The target was a YlmC/YmxH family sporulation protein from Eubacteriales.

Target sequence: MNISMEQLRYKEVVSLADGTRFGYVGDLEVDTDLGQVTALIIPGRPRLLGLLGREPDRTIPWSAVRRFGEDIVLADLPGQRGD

Starting antibody Fv, numbered sequentially along each chain: VH: DVQLQESGPSLVKPSQTLSLTCSVTGDSRPSVMWSWIRKFPGNRLEYMGYVTSFRLTDYNPSLKSRISITRDTSKNQYYLDLNSVTTEDTATYYCANNAYKYWGQGTLVTVSA VL: DIVLTQSPATLSVTPGNSVSLSCRASQSVDVFLHWYQQKSHESPRLLIKYASERESGIPSRFRGRGRGTRFRLSINSVETEDFGMYFCQQSHDEPHTFGGGTKLEIK

Folding the sequences together gives this model.
């Protein structure tokens, strides 16, 4: 199944492990040699209307992506702080 | 904390449908993946399938169209239906949650004429 | 389906000694390999998730390592409560699959 970036941007990424909602997909990483998506990027939220910068972007490795639904992307993510 | 409890018949005749309920207690709000797993005599574990809070499902191809997993959020329960059982479906059935962190106690179901 | 092969099938050990259990995958599962303990008459208990992350409440004597196709679970200074079955499980591909288990028993 193929999906467009516009379709993807309406999907929220949620952890299968604990239900953590990581936010909506905003961008992709692509390996230009292989023509393969390597990650989904979830943009960090602005802090105080942008006055304090942005939270860091979250990178969801493609290897952790499991299922696509109408409004959702389900991911199986290793612990981000446990390395 | 989340606690899971399987319930249903312990004996089912061949060709009938095996129906089990998993009752979930405690704080299930973070739960996303509701699964069934079975253990055959001889200690072999088999993933059966899951349903999610987002109406996505996956079923083990070995069970094809015989399996259905559904939820009732108002009762905090989810269910297994396995159609057309044979003696090879005799196993201990477990419900499990959140990438198999939480498990029920298991219920032995024997399929016998 | 990804086949997980555990070895040895049975491992006899005297309490206080250390052991290492093996799980091999038929194709890469990256880090999506998890370890469970199951004692007689109990449900499986998650020990290690994502190859190396101990689940909350699991003693530090349990350590996992590996990536790709080869994984090990180490138990340093085995205690009497550690005897039972150990299973690996992969969540990289559907259907999820389990290894055949290693029985850890008293020597």
């Amino acid at each position: 199944m193929n999906i467009s970036m516009e379709q993807l941007r309406y999907k929220e990424v949620v952890s299968l492990a604990d239900g953590t909602r990581f936010g909506y997909v905003g961008d992709l990483e692509v390996d230009t040699d292989l023509g393969q998506v390597t990650a989904l990027i979830i943009p960090g939220r602005p802090r105080l209307l942008g006055l304090l910068g942005r939270e860091p972007d979250r990178t969801i490795p493609w290897s952790a992506v499991r299922r696509f639904g109408e409004d959702i992307v389900l991911a199986d993510l290793p612990g981000q702080r446990g390395d | 904390d989340v606690q899971l409890q399987e319930s249903g018949p312990s004996l089912v005749k061949p060709s009938q449908t095996l129906s089990l309920t998993c009752s979930v207690t405690g704080d299930s709000r973070p739960s996303v993946m509701w699964s069934w797993i079975r253990k055959f005599p001889g200690n072999r574990l088999e993933y059966m399938g899951y349903v999610t809070s987002f109406r996505l499902t996956d079923y083990n191809p070995s069970l094809k169209s015989r399996i259905s997993i559904t939820r009732d959020t108002s009762k905090n329960q989810y269910y297994l239906d396995l159609n057309s059982v044979t003696t090879e479906d005799t196993a201990t059935y477990y419900c499990a949650n959140n990438a198999y962190k939480y498990w029920g106690q298991g219920t032995l179901v024997t399929v016998s004429a | 389906d990804i086949v997980l092969t555990q070895s040895p099938a049975t491992l006899s050990v005297t309490p206080g000694n250390s052991v290492s259990l093996s799980c091999r995958a038929s194709q890469s599962v990256d880090v999506f390999l998890h370890w469970y303990q199951q004692k007689s008459h109990e449900s499986p208990r998650l020990l290690i998730k994502y190859a190396s992350e101990r689940e909350s409440g699991i003693p530090s004597r349990f350590r996992g390592r590996g990536r790709g196709t080869r994984f090990r679970l180490s138990i340093n200074s085995v205690e009497t409560e550690d005897f039972g079955m150990y299973f690996c499980q992969q969540s990289h591909d559907e259907p999820h699959t389990f290894g055949g288990g290693t029985k850890l028993e008293i020597k």

Nothing was tested at the bench, so all structures and binding effects here are computed predictions.

## Trial 1

Heavy-chain Asn98→Arg was combined with light-chain Phe32→Asp and Tyr50→Ile. Asn98 had rested on target Ala17, while both aromatics packed against target Asp76 and Pro78, with Tyr50 also hydrogen-bonding to Asp76. The variant was predicted to fall far short of its parent, the starting design. No reliable pose emerged. Removing both rings and placing a carboxylate near target Asp76 may have been costly.

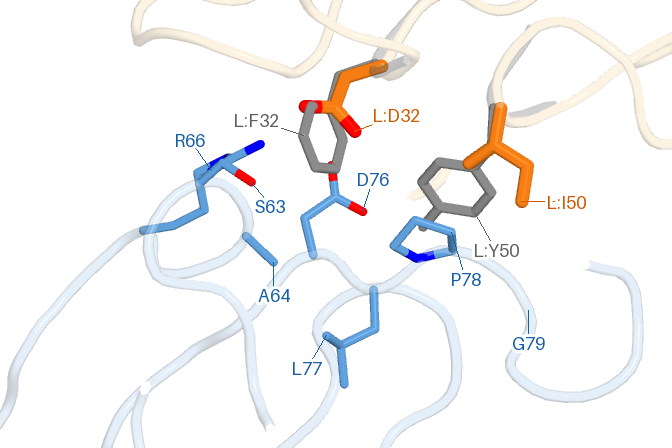
Light-chain Tyr50→Ile and Phe32→Asp are overlaid on the parent's pose near target Asp76 and Pro78, with old side chains gray, new ones orange and target residues blue. In every panel, a dashed line is a polar contact in that particular model; only those that persist from model to model count as bonds in the text.

## Trial 2

Heavy-chain Val32→Asp and Phe54→Trp accompanied light-chain Tyr50→Asn. Val32 had touched target Leu16 and Gly19, Phe54 lay on target Val14, Arg21, Ile72 and Leu74, and Tyr50 covered target Asp76 to Pro78. Against the target, the variant performed far worse in the model. Its placement was uncertain, but a charge against leucine plausibly carried a desolvation penalty.

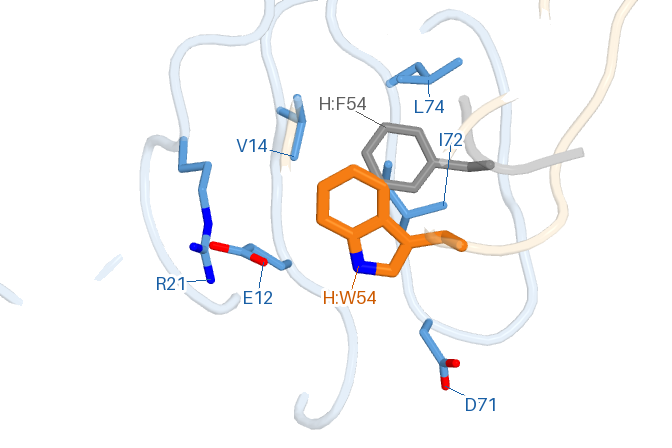
Heavy-chain Phe54→Trp is shown beside target Val14, Arg21, Ile72 and Leu74.

## Trial 3

The heavy chain received Phe54→Tyr, Leu56→Arg and Asn98→Ile. Phe54 and Leu56 had shared target Leu74, Leu56 also met target Arg67 and Gly69, and Asn98 touched target Ala17. Compared with the parent, predicted binding was much weaker. No dependable structure resulted, though the new arginine may have been repelled by target Arg67.

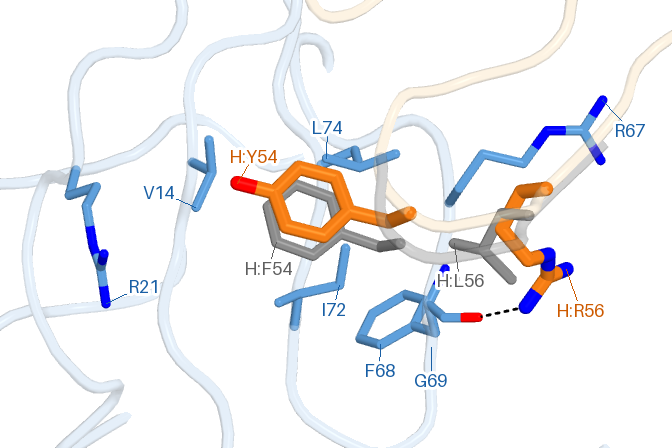
Heavy-chain Phe54→Tyr and Leu56→Arg are shown near target Ile72, Leu74 and Arg67.

## Trial 4

Heavy-chain Val32→Ile, Thr52→Tyr and Phe54→Tyr enlarged neighboring side chains. Val32 had contacted target Leu16, Thr52 grazed target Leu74, and Phe54 packed on that same leucine. When assessed, the binder greatly underperformed the parent in the prediction. It found no convincing pose, perhaps because the added bulk crowded the hydrophobic patch.

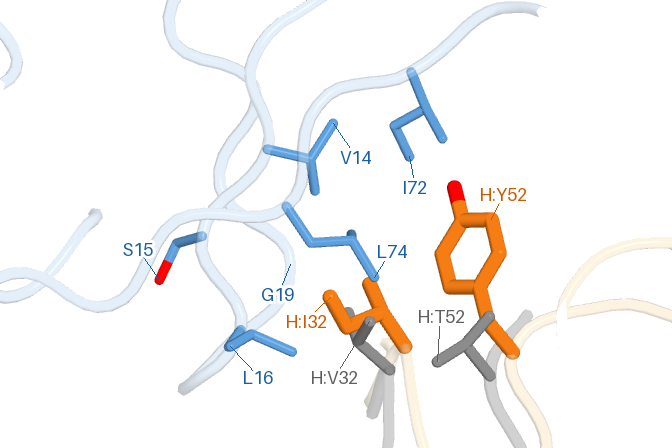
Heavy-chain Val32→Ile and Thr52→Tyr are shown near target Leu16 and Leu74.

## Trial 5

Heavy-chain Tyr50→Thr and Asp58→Tyr joined light-chain Ser91→Met. Tyr50 had hydrogen-bonded to target Arg67, which Asp58 brushed, and Ser91 bonded to target Asp76 and, through its backbone, Arg66. The variant was computed to perform far worse than the parent. Its pose was unresolved, but threonine probably lacked tyrosine's reach, and methionine had no hydroxyl to offer.

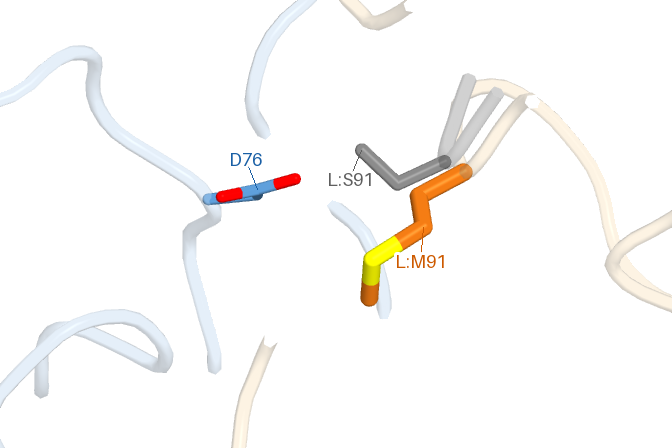
Light-chain Ser91→Met is shown beside target Asp76.

## Trial 6

Heavy-chain Met33→Ile, Phe54→Leu and Leu56→Phe exchanged one set of nonpolar side chains for another. Met33 had packed on target Leu16, and the other two on target Leu74 and its neighbors. Relative to the parent, the variant was expected to bind far more weakly. No trustworthy pose was found, suggesting that shape mattered as well as hydrophobicity.

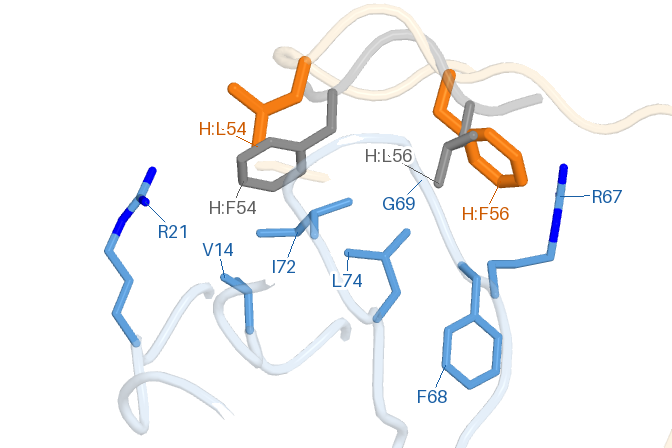
Heavy-chain Leu56→Phe and Phe54→Leu are overlaid on the parent's pose near target Val14, Arg67 and Leu74.

## Trial 7

Heavy-chain Phe54→Tyr came with light-chain Phe32→Tyr and His92→Arg. Phe54 had occupied the patch around target Ile72, Phe32 touched target Ser63, Ala64, Asp76 and Pro78, and His92 skimmed target Arg66. On assessment, the binder was predicted to outperform the parent, and all three mutations were carried forward.

Light-chain Tyr32 packed on target Arg66, Asp76 and Pro78 and hydrogen-bonded to the Asp76 backbone. Heavy-chain Tyr54 retained target Val14, Ile72 and Leu74 but left Arg21. Keeping a ring while adding a hydrogen bond may have offset the costs: light-chain Arg92 sat near the like-charged target Arg66, light-chain Tyr50 lost target Leu77, and light-chain Ser91 lost its bond to Arg66. Tyr54 had also appeared in two losing variants, so its own contribution was unclear.

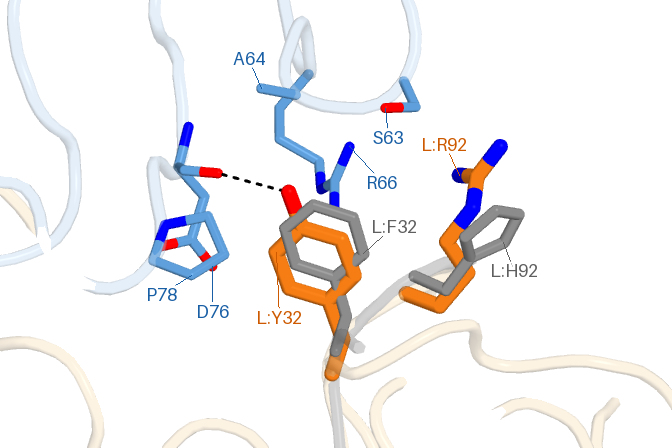
Light-chain Phe32→Tyr and His92→Arg are shown near target Arg66, Asp76 and Pro78.

## Trial 8

Heavy-chain Pro30→Gly and Asn98→Phe were combined with light-chain His96→Tyr. In the new parent, Pro30 barely reached target Asp18 and Gly19, Asn98 hydrogen-bonded to the target Ala17 backbone, and His96 made no stable contact. Against the target, the variant performed better in the model and became the parent.

Heavy-chain Gly30 formed a backbone hydrogen bond with target Gly19, Phe98 packed on target Asp18, and Val32 gained target Leu74. Light-chain Tyr96 only grazed target Leu16. Glycine's flexibility may have let the loop settle against the target, although no mutation was tested alone.

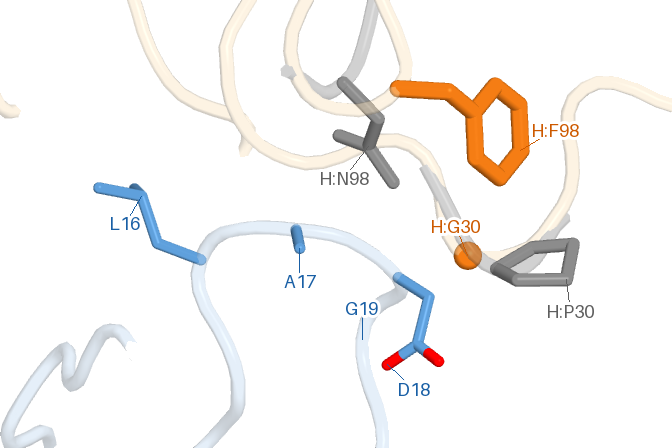
Heavy-chain Asn98→Phe and Pro30→Gly are shown beside target Leu16 to Gly19.

## Trial 9

Heavy-chain Met33→Phe accompanied light-chain Glu53→Trp and Arg92→Asp. Met33 had touched target Leu16, Glu53 bonded to the target Gly79 backbone, and Arg92 lay near target Arg66. Versus the parent, predicted binding was far weaker.

The pose shifted. Phe33 and Trp53 kept their packing partners, but the Gly79 bond vanished, and Asp92 formed no salt bridge with Arg66. Heavy-chain Gly30 and Val32 also lost their hold, which probably outweighed any relief of repulsion.

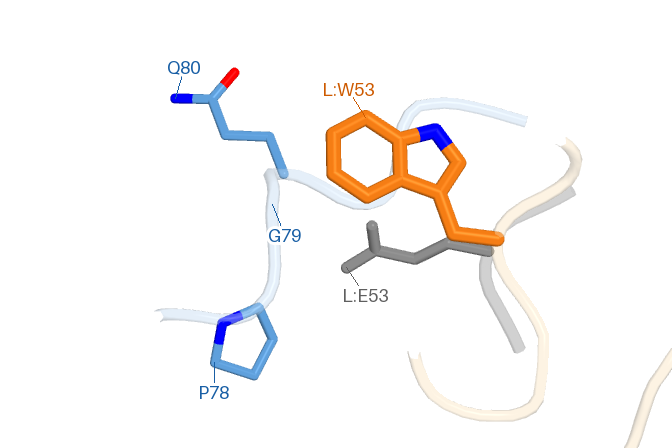
Light-chain Glu53→Trp is shown beside target Pro78, Gly79 and Gln80.

## Trial 10

The heavy chain received Gly30→Tyr, Val32→Phe and Tyr50→Asp. These positions had bonded to target Gly19, packed on target Leu16 and Leu74, and bonded to target Arg67, respectively. The binder was predicted to underperform the parent by a wide margin.

Both new rings met target Asp18, and Asp50 formed a salt bridge with Arg67. These gains apparently could not replace the Gly19 bond, position 32's contact with Leu74, and the backbone bond from heavy-chain Thr57 to Arg67.

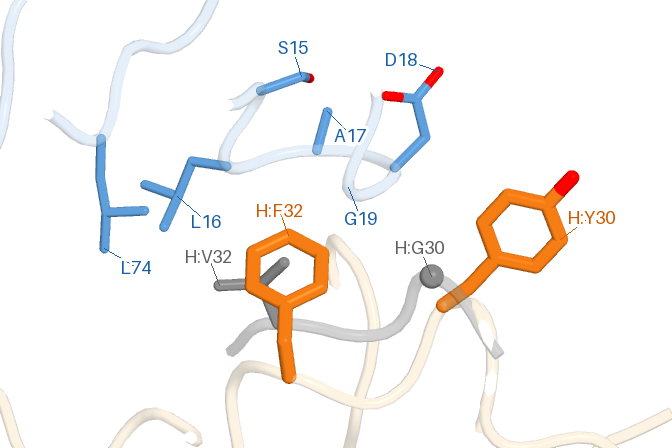
Heavy-chain Val32→Phe and Gly30→Tyr are shown near target Leu16, Asp18 and Gly19.

## Trial 11

Heavy-chain Leu56→Gly and Phe98→Ser joined light-chain Arg92→Ile. Leu56 had packed on target Arg67, Gly69 and Leu74, Phe98 lay on target Asp18, and Arg92 neighbored target Arg66. The variant's computed performance was far below the parent's.

Ser98 bonded to the target Leu16 backbone, but Gly56 scarcely touched Arg67, and Ile92 only brushed target Ser63 and Arg66. Heavy-chain Val32 also left Leu74. Lost nonpolar packing was a likely cause.

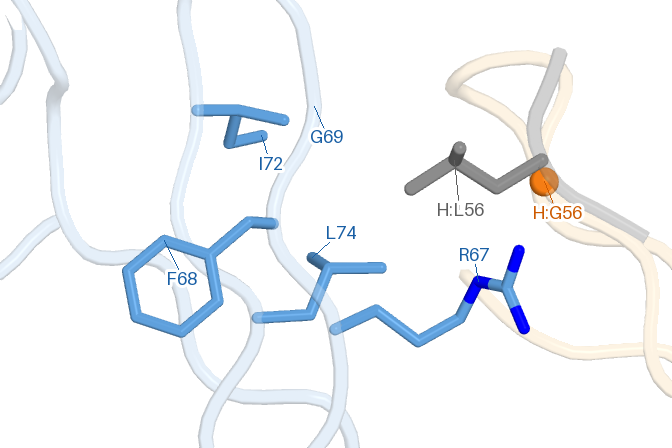
Heavy-chain Leu56→Gly is shown near target Arg67, Gly69 and Leu74.

## Trial 12

Heavy-chain Gly30→Leu and Thr57→Asp came with light-chain Tyr50→Asn. Gly30 and Thr57 had made backbone bonds to target Gly19 and Arg67, while Tyr50 bonded to target Asp76 and covered Asp76 to Pro78. Compared with the parent, the variant was expected to bind much more weakly.

The binder moved, leaving Leu30 and Asp57 without stable contacts. Asn50 kept the Asp76 bond but none of the packing, suggesting that a hydrogen bond alone could not stand in for tyrosine.

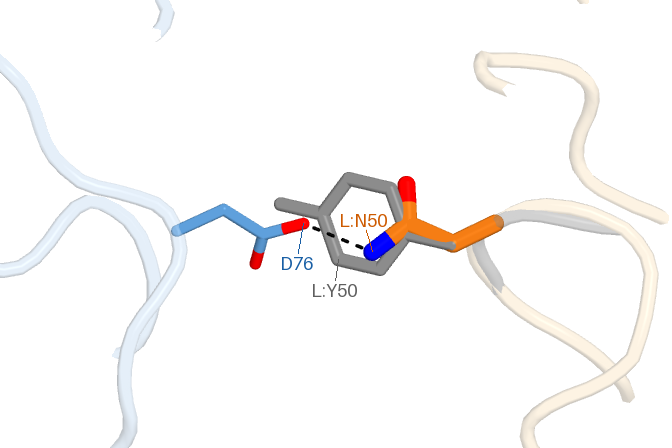
Light-chain Tyr50→Asn is shown beside target Asp76, with the parent overlaid on the variant's pose.

## Trial 13

The heavy chain received Val32→Trp, Leu56→Asp and Asp58→His. Val32 had bridged target Leu16 and Leu74, Leu56 lay against target Arg67, Gly69 and Leu74, and Asp58 grazed Arg67. When assessed, the binder trailed the parent badly in the prediction.

Trp32 traded Leu16 for target Val14 and Ile72, and His58 remained peripheral. Asp56 formed a salt bridge with Arg67, but leucine's packing and the heavy-chain Thr57 bond disappeared. Charge pairing again seemed a poor exchange.

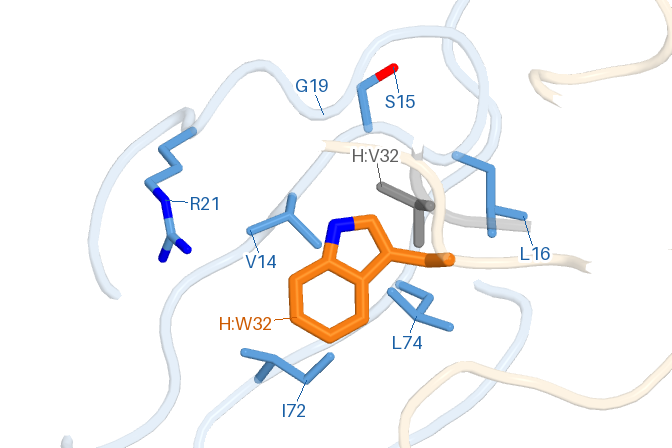
Heavy-chain Val32→Trp is shown among target Val14, Leu16, Ile72 and Leu74.

## Trial 14

Heavy-chain Tyr50→Ser and Leu56→Phe accompanied light-chain Tyr50→Asp. Both heavy-chain residues had engaged target Arg67, and the light-chain tyrosine bonded to target Asp76. Against the target, the variant fared far worse in the model. No credible pose emerged, though serine was probably too short and aspartate may have been repelled by Asp76.

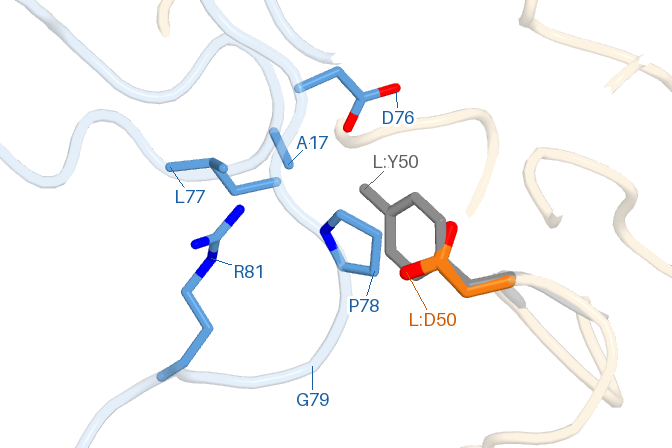
Light-chain Tyr50→Asp is overlaid on the parent's pose near target Asp76, Leu77 and Pro78.

## Trial 15

Heavy-chain Val32→Leu and Thr52→Val were combined with the reversion Phe98→Asn. Val32 had packed on target Leu16 and Leu74, Thr52 skimmed Leu74, and Phe98 covered target Asp18. Relative to the parent, predicted binding was far weaker.

Leu32 added target Val14, Val52 stayed marginal, and Asn98 only brushed target Leu16 to Gly19. Heavy-chain Tyr54 lost Leu74. Reduced aromatic packing may have contributed, but these modest changes did not fully explain so large a drop.

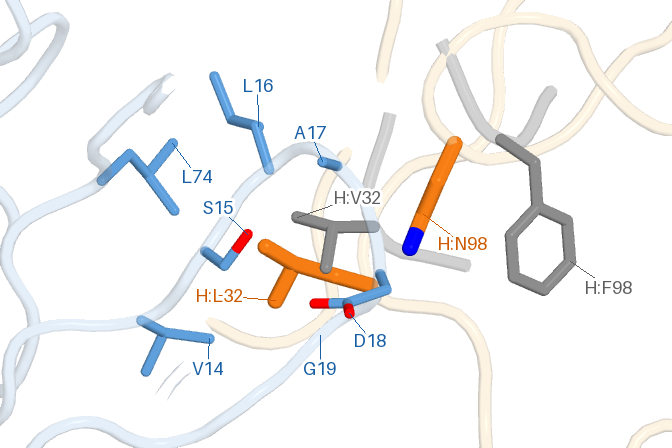
Heavy-chain Val32→Leu and Phe98→Asn are shown near target Leu16, Asp18 and Leu74.

## Trial 16

Heavy-chain Val32→Leu and Tyr54→Arg joined light-chain Tyr50→Trp. Val32 and Tyr54 had covered target Val14, Leu16, Ile72 and Leu74 between them, and Tyr50 lay along target Asp76 to Pro78. The binder was predicted to underperform the parent severely.

Trp50 kept the Asp76 bond and spread onto target Ala17 and Gly79. Arg54 formed salt bridges with target Glu12 and Asp71 but approached target Arg21. Leu32 lost stable contact, and heavy-chain Gly30 lost its bond. Uncovering the hydrophobic patch probably cost more than the new contacts returned.

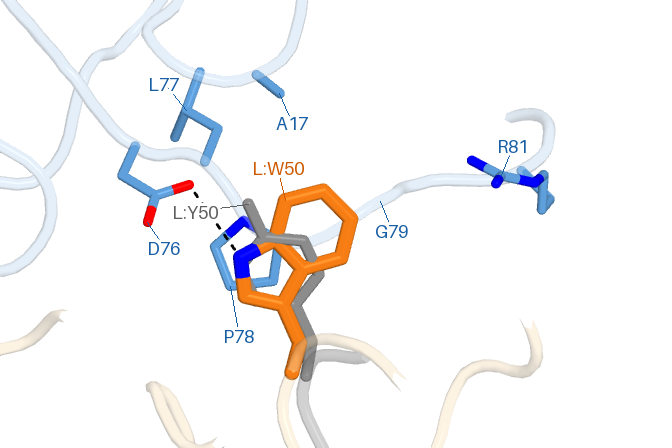
Light-chain Tyr50→Trp is shown near target Ala17 and Asp76 to Gly79.

## What the predictions favored

The best design came from trial 8 and carried heavy-chain Pro30→Gly, Phe54→Tyr and Asn98→Phe with light-chain Phe32→Tyr, His92→Arg and His96→Tyr. It was predicted to far outperform the start, with moderate confidence in its interface.

Final sequence: VH: DVQLQESGPSLVKPSQTLSLTCSVTGDSRGSVMWSWIRKFPGNRLEYMGYVTSYRLTDYNPSLKSRISITRDTSKNQYYLDLNSVTTEDTATYYCANFAYKYWGQGTLVTVSA VL: DIVLTQSPATLSVTPGNSVSLSCRASQSVDVYLHWYQQKSHESPRLLIKYASERESGIPSRFRGRGRGTRFRLSINSVETEDFGMYFCQQSRDEPYTFGGGTKLEIK

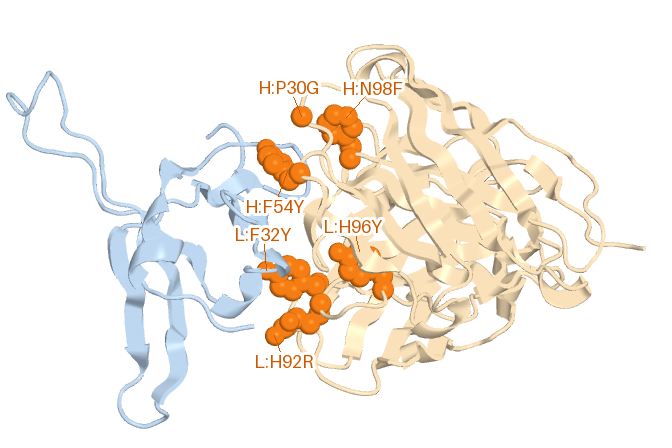
The final complex is shown with the target pale blue, the binder pale orange and the mutated side chains as orange spheres.

Because mutations always came in groups, these preferences are inferences. On the target's hydrophobic patch of Val14, Leu16, Ile72 and Leu74, the predictions favored a compact heavy-chain Val32, a flexible Met33, an aromatic Tyr54 and an aliphatic Leu56. Target Ala17 to Gly19 suited heavy-chain Ala99, a ring at 98 and a backbone bond from Gly30.

Target Arg67 was best held by hydrogen bonds from heavy-chain Tyr50 and the Thr57 backbone, and target Arg66 by the light-chain Ser91 backbone. Target Asp76 to Gly79 favored light-chain Tyr32 and Tyr50, which combined packing with hydrogen bonding, and Glu53 at the edge.

The predictions argued against enlarging heavy-chain Val32, shrinking either Tyr50, placing acids near target Asp76, and trading packing or backbone bonds for salt bridges.